# Supplementary Note: Stepwise Mutation of a Nanobody against Atl1

Target, alkylated DNA nucleotide flippase Atl1 from Actinomycetes: MPPHDSHPGEYAERVLDVVERIPAGRVMAYGDIAEYLGEGGPRQVGAVMSAWGGGTPWWRVIRADGTPPPGHETRARERWAAEATPLRPGGHRVDMRAARWDGRPPEQTARGGRGDLVN

Starting binder, a nanobody numbered sequentially from its first residue: QVQLQESGGGLVQPGGSLRLSCAASGDSISNYAAGWYRQSPGKQRELVATIRVSGKTTHVYSVKGRFTISRENAKNAWYLQMNSLKPEDTGVYYCHAYQGIDDESWGQGTQVTVSS

Predicted starting complex, target first:
Amino acid sequence: MPPHDSHPGEYAERVLDVVERIPAGRVMAYGDIAEYLGEGGPRQVGAVMSAWGGGTPWWRVIRADGTPPPGHETRARERWAAEATPLRPGGHRVDMRAARWDGRPPEQTARGGRGDLVN
Amino acid sequence: QVQLQESGGGLVQPGGSLRLSCAASGDSISNYAAGWYRQSPGKQRELVATIRVSGKTTHVYSVKGRFTISRENAKNAWYLQMNSLKPEDTGVYYCHAYQGIDDESWGQGTQVTVSS
Repeated sequence: MPPHDSHPGEYAERVLDVVERIPAGRVMAYGDIAEYLGEGGPRQVGAVMSAWGGGTPWWRVIRADGTPPPGHETRARERWAAEATPLRPGGHRVDMRAARWDGRPPEQTARGGRGDLVN
Repeated sequence: QVQLQESGGGLVQPGGSLRLSCAASGDSISNYAAGWYRQSPGKQRELVATIRVSGKTTHVYSVKGRFTISRENAKNAWYLQMNSLKPEDTGVYYCHAYQGIDDESWGQGTQVTVSS
């Protein structure tokens, strides 16, 4: 892991790559992404999402208690409903036990986090 | 806040090529990621391709190898080169630029028609 040689954009790109791979109906907490990368923490992941996350499935990146980014609750709930994301009673929080993605592509889904994107 | 205007659409026969342009004003594009989306009548707008600030690009499977997103900072514009066009590529193409979740802009769209 050579994190000290990363350009200012390289960490952000790694975060965004993980986010784009989260399957529809699944989520990761900010800390889950940091743990998956082995670099940074939830605050650093959050900064990337705030700065660059607008074109990604950002509603799949949430707080550990199942709540969406502040100020985007309605938009996130609409996207969760469209993807049948498991929710807790009341519909305001993701059911993290049911929806949490471990960051592994065990079945190697054909869809990335943004539909059928390929590089 | 960046403002976007698409151009370059038109009528083309299958197998033909078009180059779409997305001219930006009001801010430098060097700090924005962008994407091209398309929409056929009665269908939802779908992603076609993206380009990050870093220059990293992605393309949806149906256009990979035929379409190429790019940018030219000197002209403050993004492009979509569309080759080997098919009737299913017909639609209105929209340019989308963004930084964060709340800082995004859309163009007004340009029509692409591939007539067999």

All structures and binding outcomes in this note were computed; no binder described here was made or tested in the laboratory.

## 1. R52K and G100N

The binder bearing R52K (CDR2) and G100N (CDR3) was predicted to underperform the running best, here the starting design, which was therefore retained. R52 had formed salt bridges with target E13 and D17 and lain against L16, while G100 had paired backbone to backbone with target A51. The mutant was not placed confidently, so its contacts are unknown. Lysine keeps the positive charge, but its smaller charged group may serve two acids less well than arginine's.

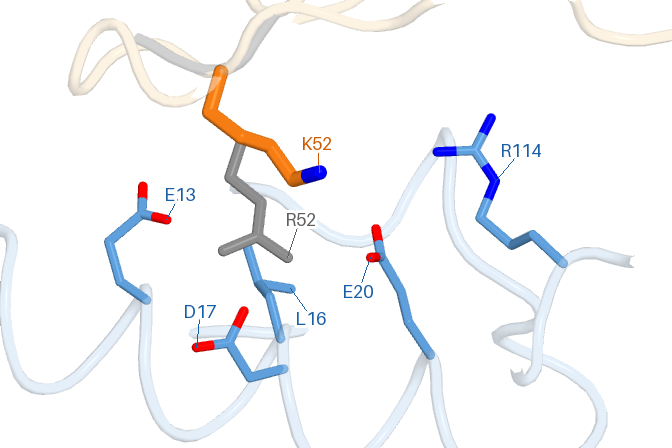
Close-up of R52K laid onto the earlier design's pose, with the old side chain in gray, the new one in orange and target residues E13, L16, D17, E20 and R114 in blue. Only one of the repeated predictions is pictured each time, with dashes for its possible hydrogen bonds; only those that persist from model to model count as bonds in the text.

## 2. R52G and G100N

With R52G in CDR2 and G100N in CDR3, the predicted affinity of the binder for the target fell, and neither mutation was kept. The same contacts were at stake: the R52 salt bridges to target E13 and D17, and the G100 backbone pairing with A51. Glycine has no side chain with which to answer the acids, a probable part of the loss. The model gave no reliable placement, and the share due to G100N could not be separated.

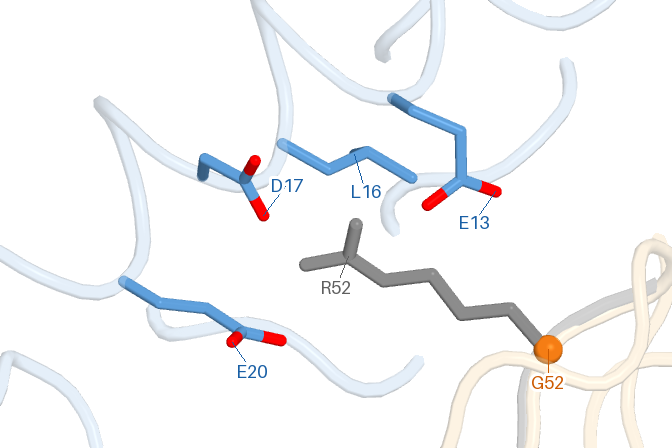
Close-up of R52G laid onto the earlier design's pose, with target residues E13, L16, D17 and E20.

## 3. I101W

The predicted effect of I101W on binding was negative, and I101 stayed in the running best. This CDR3 residue had rested against target W58 and H72, a largely aromatic surface. Tryptophan is also hydrophobic, so loss of greasy character is an unlikely explanation; its much greater bulk may have been harder to accommodate. Without a trustworthy pose for the mutant, that remains a guess.

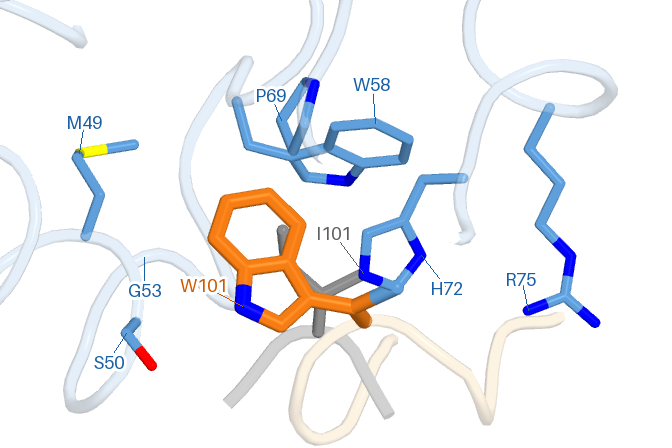
Close-up of I101W, with target residues M49, S50, G53, W58, P69, H72 and R75.

## 4. S54H and K56Y

From what the model said, S54H and K56Y, both in CDR2, likely diminished binding together, and both were dropped. S54 had hydrogen-bonded to target E13 and touched it closely, while K56 had formed a salt bridge with target D17. Tyrosine carries no positive charge to offer D17, which plausibly contributed. The new contacts could not be modelled with confidence, and the two mutations were not tested apart.

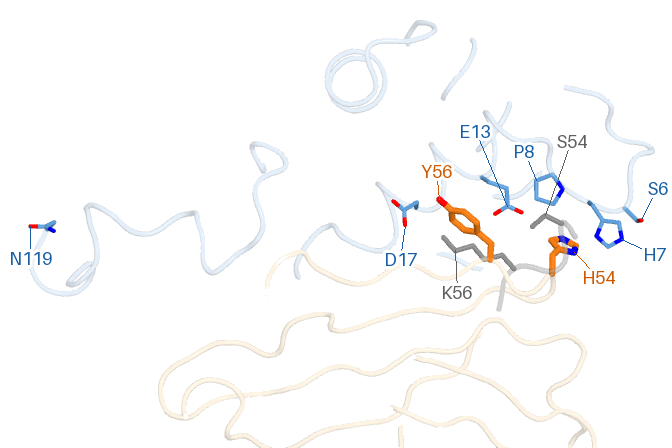
Close-up of S54H and K56Y, with target residues S6, H7, P8, E13, D17 and N119.

## 5. T50W and T57L

The binder bearing T50W and T57L was expected to underperform the running best, which again went forward unchanged. Neither CDR2 threonine had contributed much: T50 had no steady contact with the target, and T57 only grazed target N119. Lost contacts therefore do not explain the result. Both replacements were larger and more hydrophobic, and may have disturbed their surroundings, but the mutant's pose was too uncertain to show it.

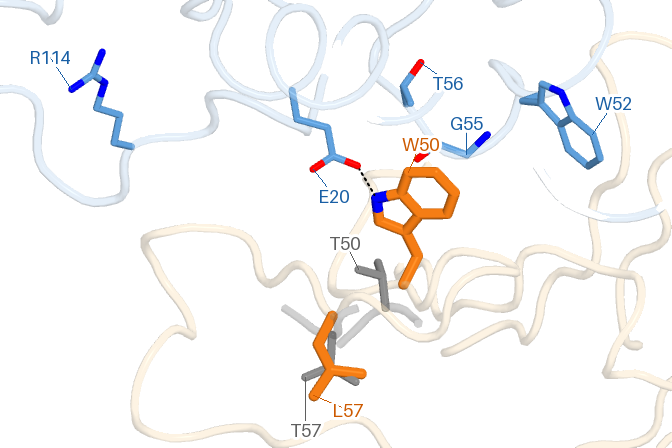
Close-up of T50W and T57L, with target residues E20, W52, G55, T56 and R114.

## 6. Y98W and Q99R

With Y98W and Q99R, neighbors in CDR3, the predicted affinity of the binder for the target rose by a large margin, and both mutations were carried into the running best. W98 lay against target G54 and G55, as Y98 had, and may have covered them with a broader aromatic surface. Position 99 went from light contact with target A51 to G54 to backbone-to-backbone hydrogen bonds with G53 and G54. Elsewhere, binder E104 gained a salt bridge with target R75, while S54 lost some of its contact with E13. The pair was tested together, so neither mutation can claim the gain.

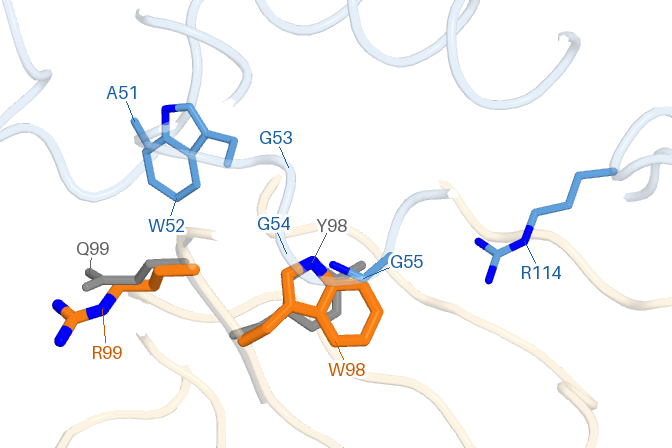
Close-up of Y98W and Q99R, with target residues A51, W52, G53, G54, G55 and R114.

## 7. N31Y and D102N

The predicted effect of N31Y (CDR1) and D102N (CDR3) on binding was negative, and N31 and D102 were retained. N31 had lightly touched target S6 and W52; Y31 instead made slight contact with D5. D102 had been only marginally in contact with target H72 and R75, whereas N102 hydrogen-bonded to H72. That gain did not rescue the mutant, in which R99 also lost its backbone pairing with target G54, a possible cause of the decline.

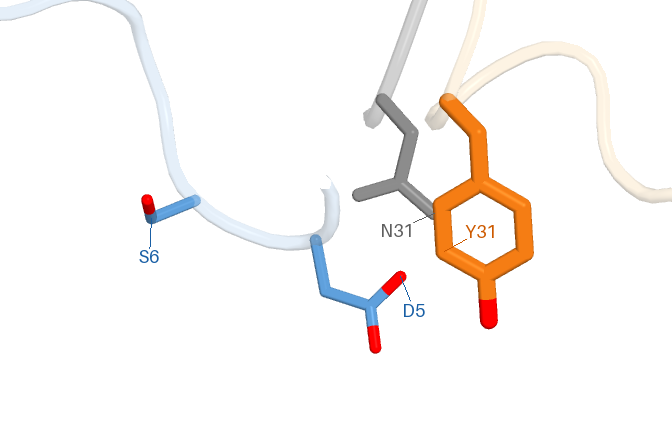
Close-up of N31Y, with target residues D5 and S6.

## 8. S54R and R99A

From what the model said, S54R (CDR2) and R99A (CDR3) together likely had no effect on binding, and the running best was left as it was. R54 exchanged the serine's hydrogen bond to target E13 for one to the backbone of P8, and lay against both residues. A99 kept the backbone pairing with target G53 and G54 and settled against W52. Keeping that pairing may explain why losing the arginine side chain cost little, although a gain at position 54 could have masked a loss.

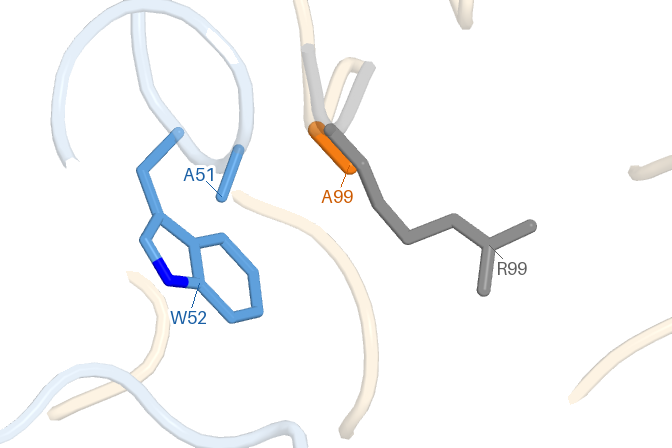
Close-up of R99A, with target residues A51 and W52.

## 9. S30H and R52Q

The binder bearing S30H (CDR1) and R52Q (CDR2) was predicted to underperform the running best by a wide margin, and was set aside. S30 had no steady target contact. R52, by contrast, now bridged three target acids, E13, D17 and E20, and also engaged L16. Glutamine is polar but uncharged, so it could not have kept those salt bridges, a likely source of the loss. The mutant's own pose was unreliable.

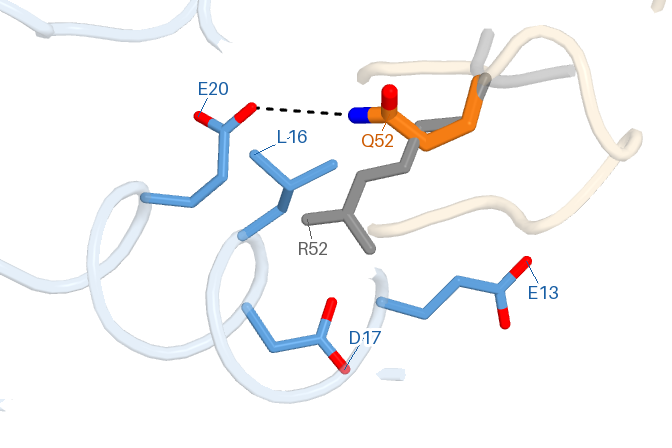
Close-up of R52Q, with target residues E13, L16, D17 and E20.

## 10. D102G

With D102G in CDR3, the predicted affinity of the binder for the target rose, and G102 entered the running best. As the only mutation in this mutant, it accounts for the change. The contacts, however, do not explain it: aspartate had only brushed target H72 and R75, and glycine did the same. The improvement came without any new interaction.

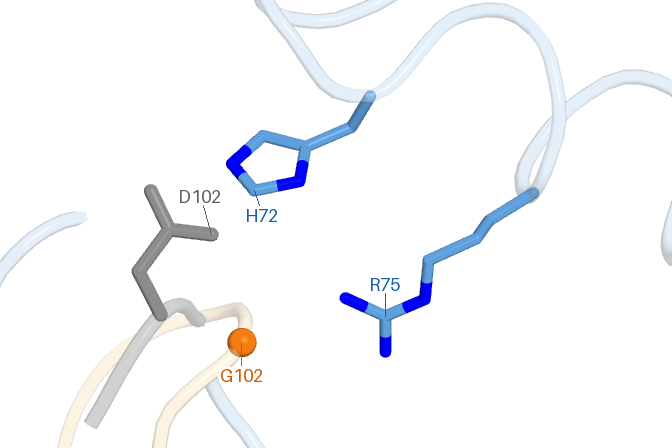
Close-up of D102G, with target residues H72 and R75.

## 11. G102W

The predicted effect of G102W on binding was strongly negative, and G102 was kept. In contact terms the mutant looked busier: W102 lay against target G71 and H72, and I101 reached G54. Yet R99 lost its backbone hydrogen bond with target G54. The bulky ring may have gained its own surface at the expense of the neighboring loop.

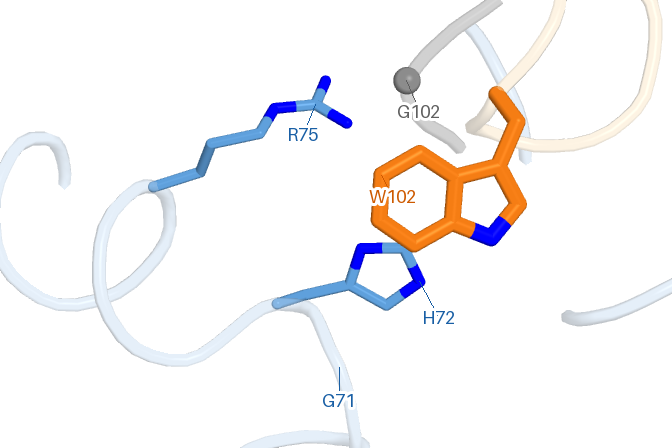
Close-up of G102W, with target residues G71, H72 and R75.

## 12. V53P and T58K

From what the model said, V53P and T58K, both in CDR2, likely enhanced binding, and both joined the running best. V53 had rested on target W52 alone; P53 touched H7, P8 and W52. T58 had made only slight contact with target L117 and V118, whereas K58 lay firmly against both and formed salt bridges with D17 and E20. A positive charge facing two acids is a natural fit, but the share of each mutation was not resolved. Binder V60 also came against target G115.

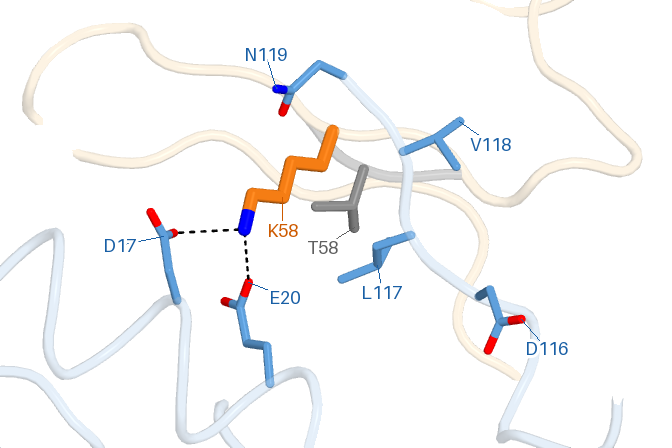
Close-up of T58K, with target residues D17, E20, D116, L117, V118 and N119.

## 13. R52N

The binder bearing R52N was predicted to underperform the running best, so R52 stayed. N52 kept a hydrogen bond to target E13, but the salt bridges with E13, D17 and E20 and the contact with L16 were gone. Nearby, S54 moved against target H7 and K56 bridged to E13, while V60 lost G115. Asparagine is shorter and uncharged, and these rearrangements apparently did not make up for that.

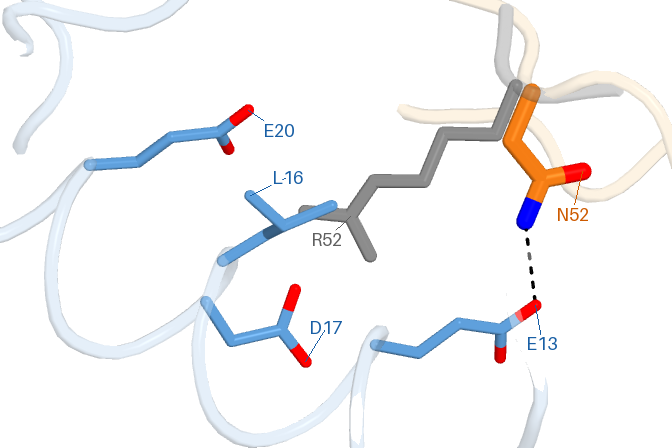
Close-up of R52N, with target residues E13, L16, D17 and E20.

## 14. R52K and K56D

With R52K and K56D in CDR2, the predicted affinity of the binder for the target fell steeply, and the running best was unchanged. R52 had bridged target E13, D17 and E20, and K56 had bridged D17. Aspartate at position 56 put a negative charge where a positive one had met an acid, so repulsion is a reasonable suspect. No dependable pose was available, and the effect of R52K was not isolated.

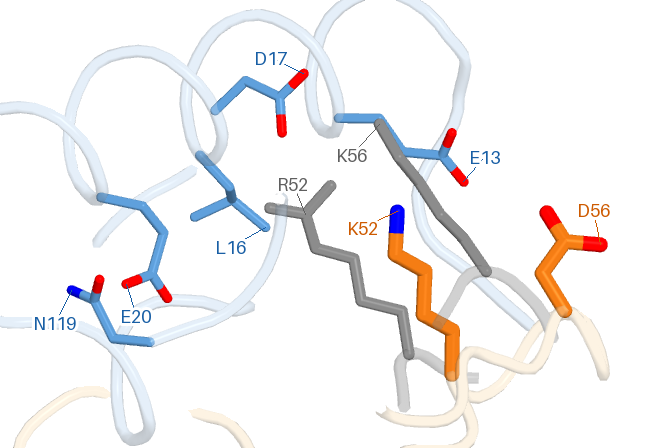
Close-up of R52K and K56D, with target residues E13, L16, D17, E20 and N119.

## 15. R52Y and W98Y

The predicted effect of R52Y (CDR2) and W98Y (CDR3) on binding was strongly negative, and neither was adopted. The whole pose shifted. Y52 lay against target H7, P8 and W52, displacing P53 from those residues onto S6, and the salt bridges of R52 disappeared. Y98 still covered target G54 and G55 and added W52. Aromatic contact at position 52 seemingly could not replace the lost charge pairing, though W98Y may also have contributed.

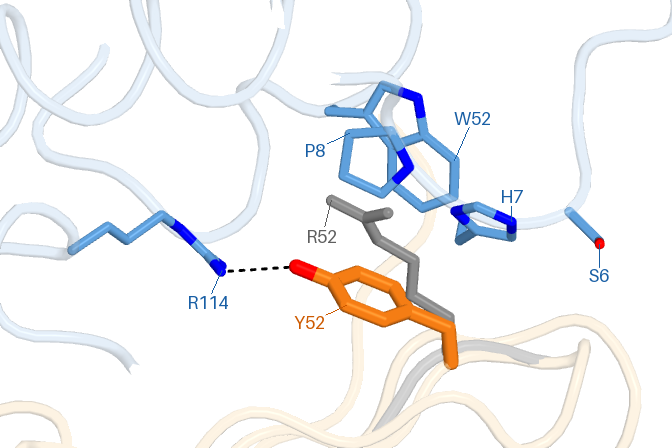
Close-up of R52Y, with the old binder laid onto the new pose and target residues S6, H7, P8, W52 and R114.

## 16. W98Q and R99N

From what the model said, W98Q and R99N in CDR3 likely diminished binding severely, and W98 and R99 were retained. Q98 kept contact with target G54 and hydrogen-bonded to the backbone of G55, but offered no aromatic surface. N99 had no steady contact, so the backbone pairing with target G53 and G54 was lost. P53 also left H7 and P8. Loss of the pairing and of the aromatic ring are both plausible causes.

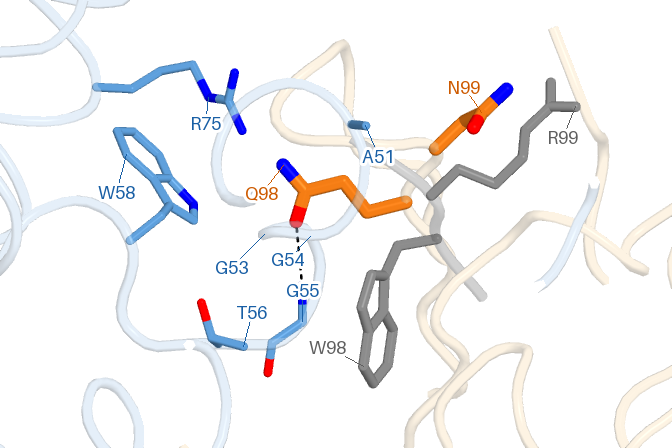
Close-up of W98Q and R99N, with target residues A51, G53, G54, G55, T56, W58 and R75.

## 17. R52T

The binder bearing R52T was predicted to underperform the running best by a wide margin, and the arginine remained. R52 had held salt bridges with target E13, D17 and E20 and contact with L16. Threonine is short and uncharged, so it could not have formed those bridges. The mutant's pose was uncertain, but with no second mutation the loss belongs to this position.

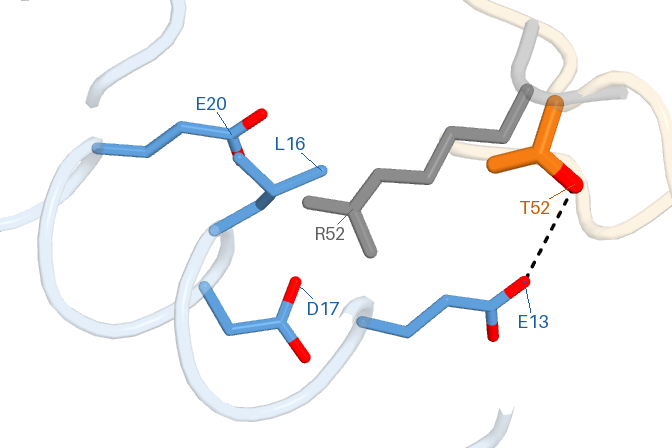
Close-up of R52T, with target residues E13, L16, D17 and E20.

## 18. R52G and G102D

With R52G (CDR2) and G102D (CDR3), the predicted affinity of the binder for the target fell sharply, and both were rejected. G52 only skimmed target E13. D102 hydrogen-bonded to target H72 and bridged to R75, but E104 lost its own salt bridge with R75, so one acid may simply have replaced another. P53 also moved from H7 and P8 onto L16. The missing arginine is a probable cause, though not an isolated one.

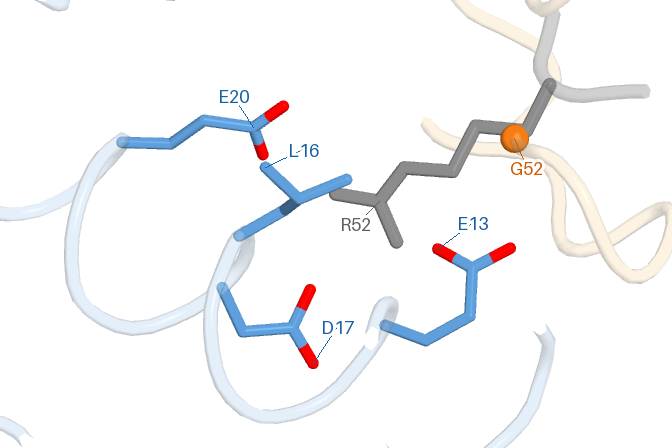
Close-up of R52G, with target residues E13, L16, D17 and E20.

## Overall best design

The best design was the running best established with V53P and T58K, which also carried Y98W, Q99R and D102G. It was predicted to bind far better than the starting binder.

Final binder: QVQLQESGGGLVQPGGSLRLSCAASGDSISNYAAGWYRQSPGKQRELVATIRPSGKTKHVYSVKGRFTISRENAKNAWYLQMNSLKPEDTGVYYCHAWRGIGDESWGQGTQVTVSS

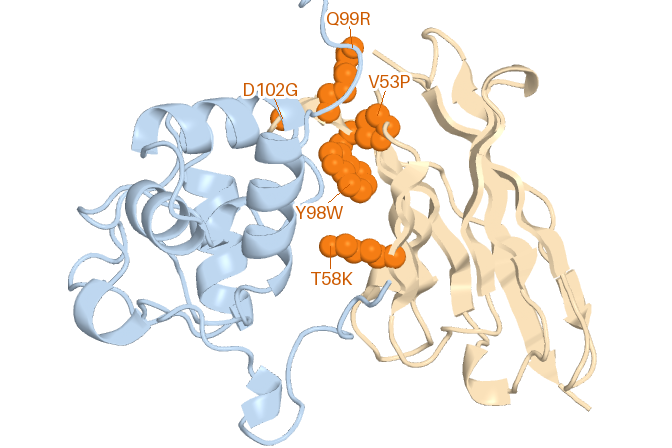
The whole final complex, with the target in pale blue, the binder in pale orange and the side chains that differ from the start as orange spheres.

## What this target wants from a binder

The predictions favor a positively charged CDR2 facing the target's acidic helix residues E13, D17 and E20. Position 52 calls for arginine: lysine, glycine, glutamine, asparagine, threonine and tyrosine all ranked lower, with asparagine and threonine tested alone. Lysines at 56 and 58 add to this charge pairing, although the evidence for each came from paired mutations. Proline at 53 suits the surface formed by target H7, P8 and W52, with the same reservation.

In CDR3, a broad aromatic residue at 98 is favored over target G54 and G55, and position 99 should preserve backbone pairing with G53 and G54. Its side chain seems less critical, since alanine there was tolerated alongside S54R. Isoleucine at 101 fits better than tryptophan against target W58 and H72. Glycine is preferred at 102, where tryptophan alone was strongly unfavorable, and glutamate at 104 can pair with target R75.

The predictions advise against removing the charge at 52, placing an acid at 56, or adding bulk at 101 or 102. They also show that a new contact is no guarantee of a gain: several mutants acquired one and still ranked lower.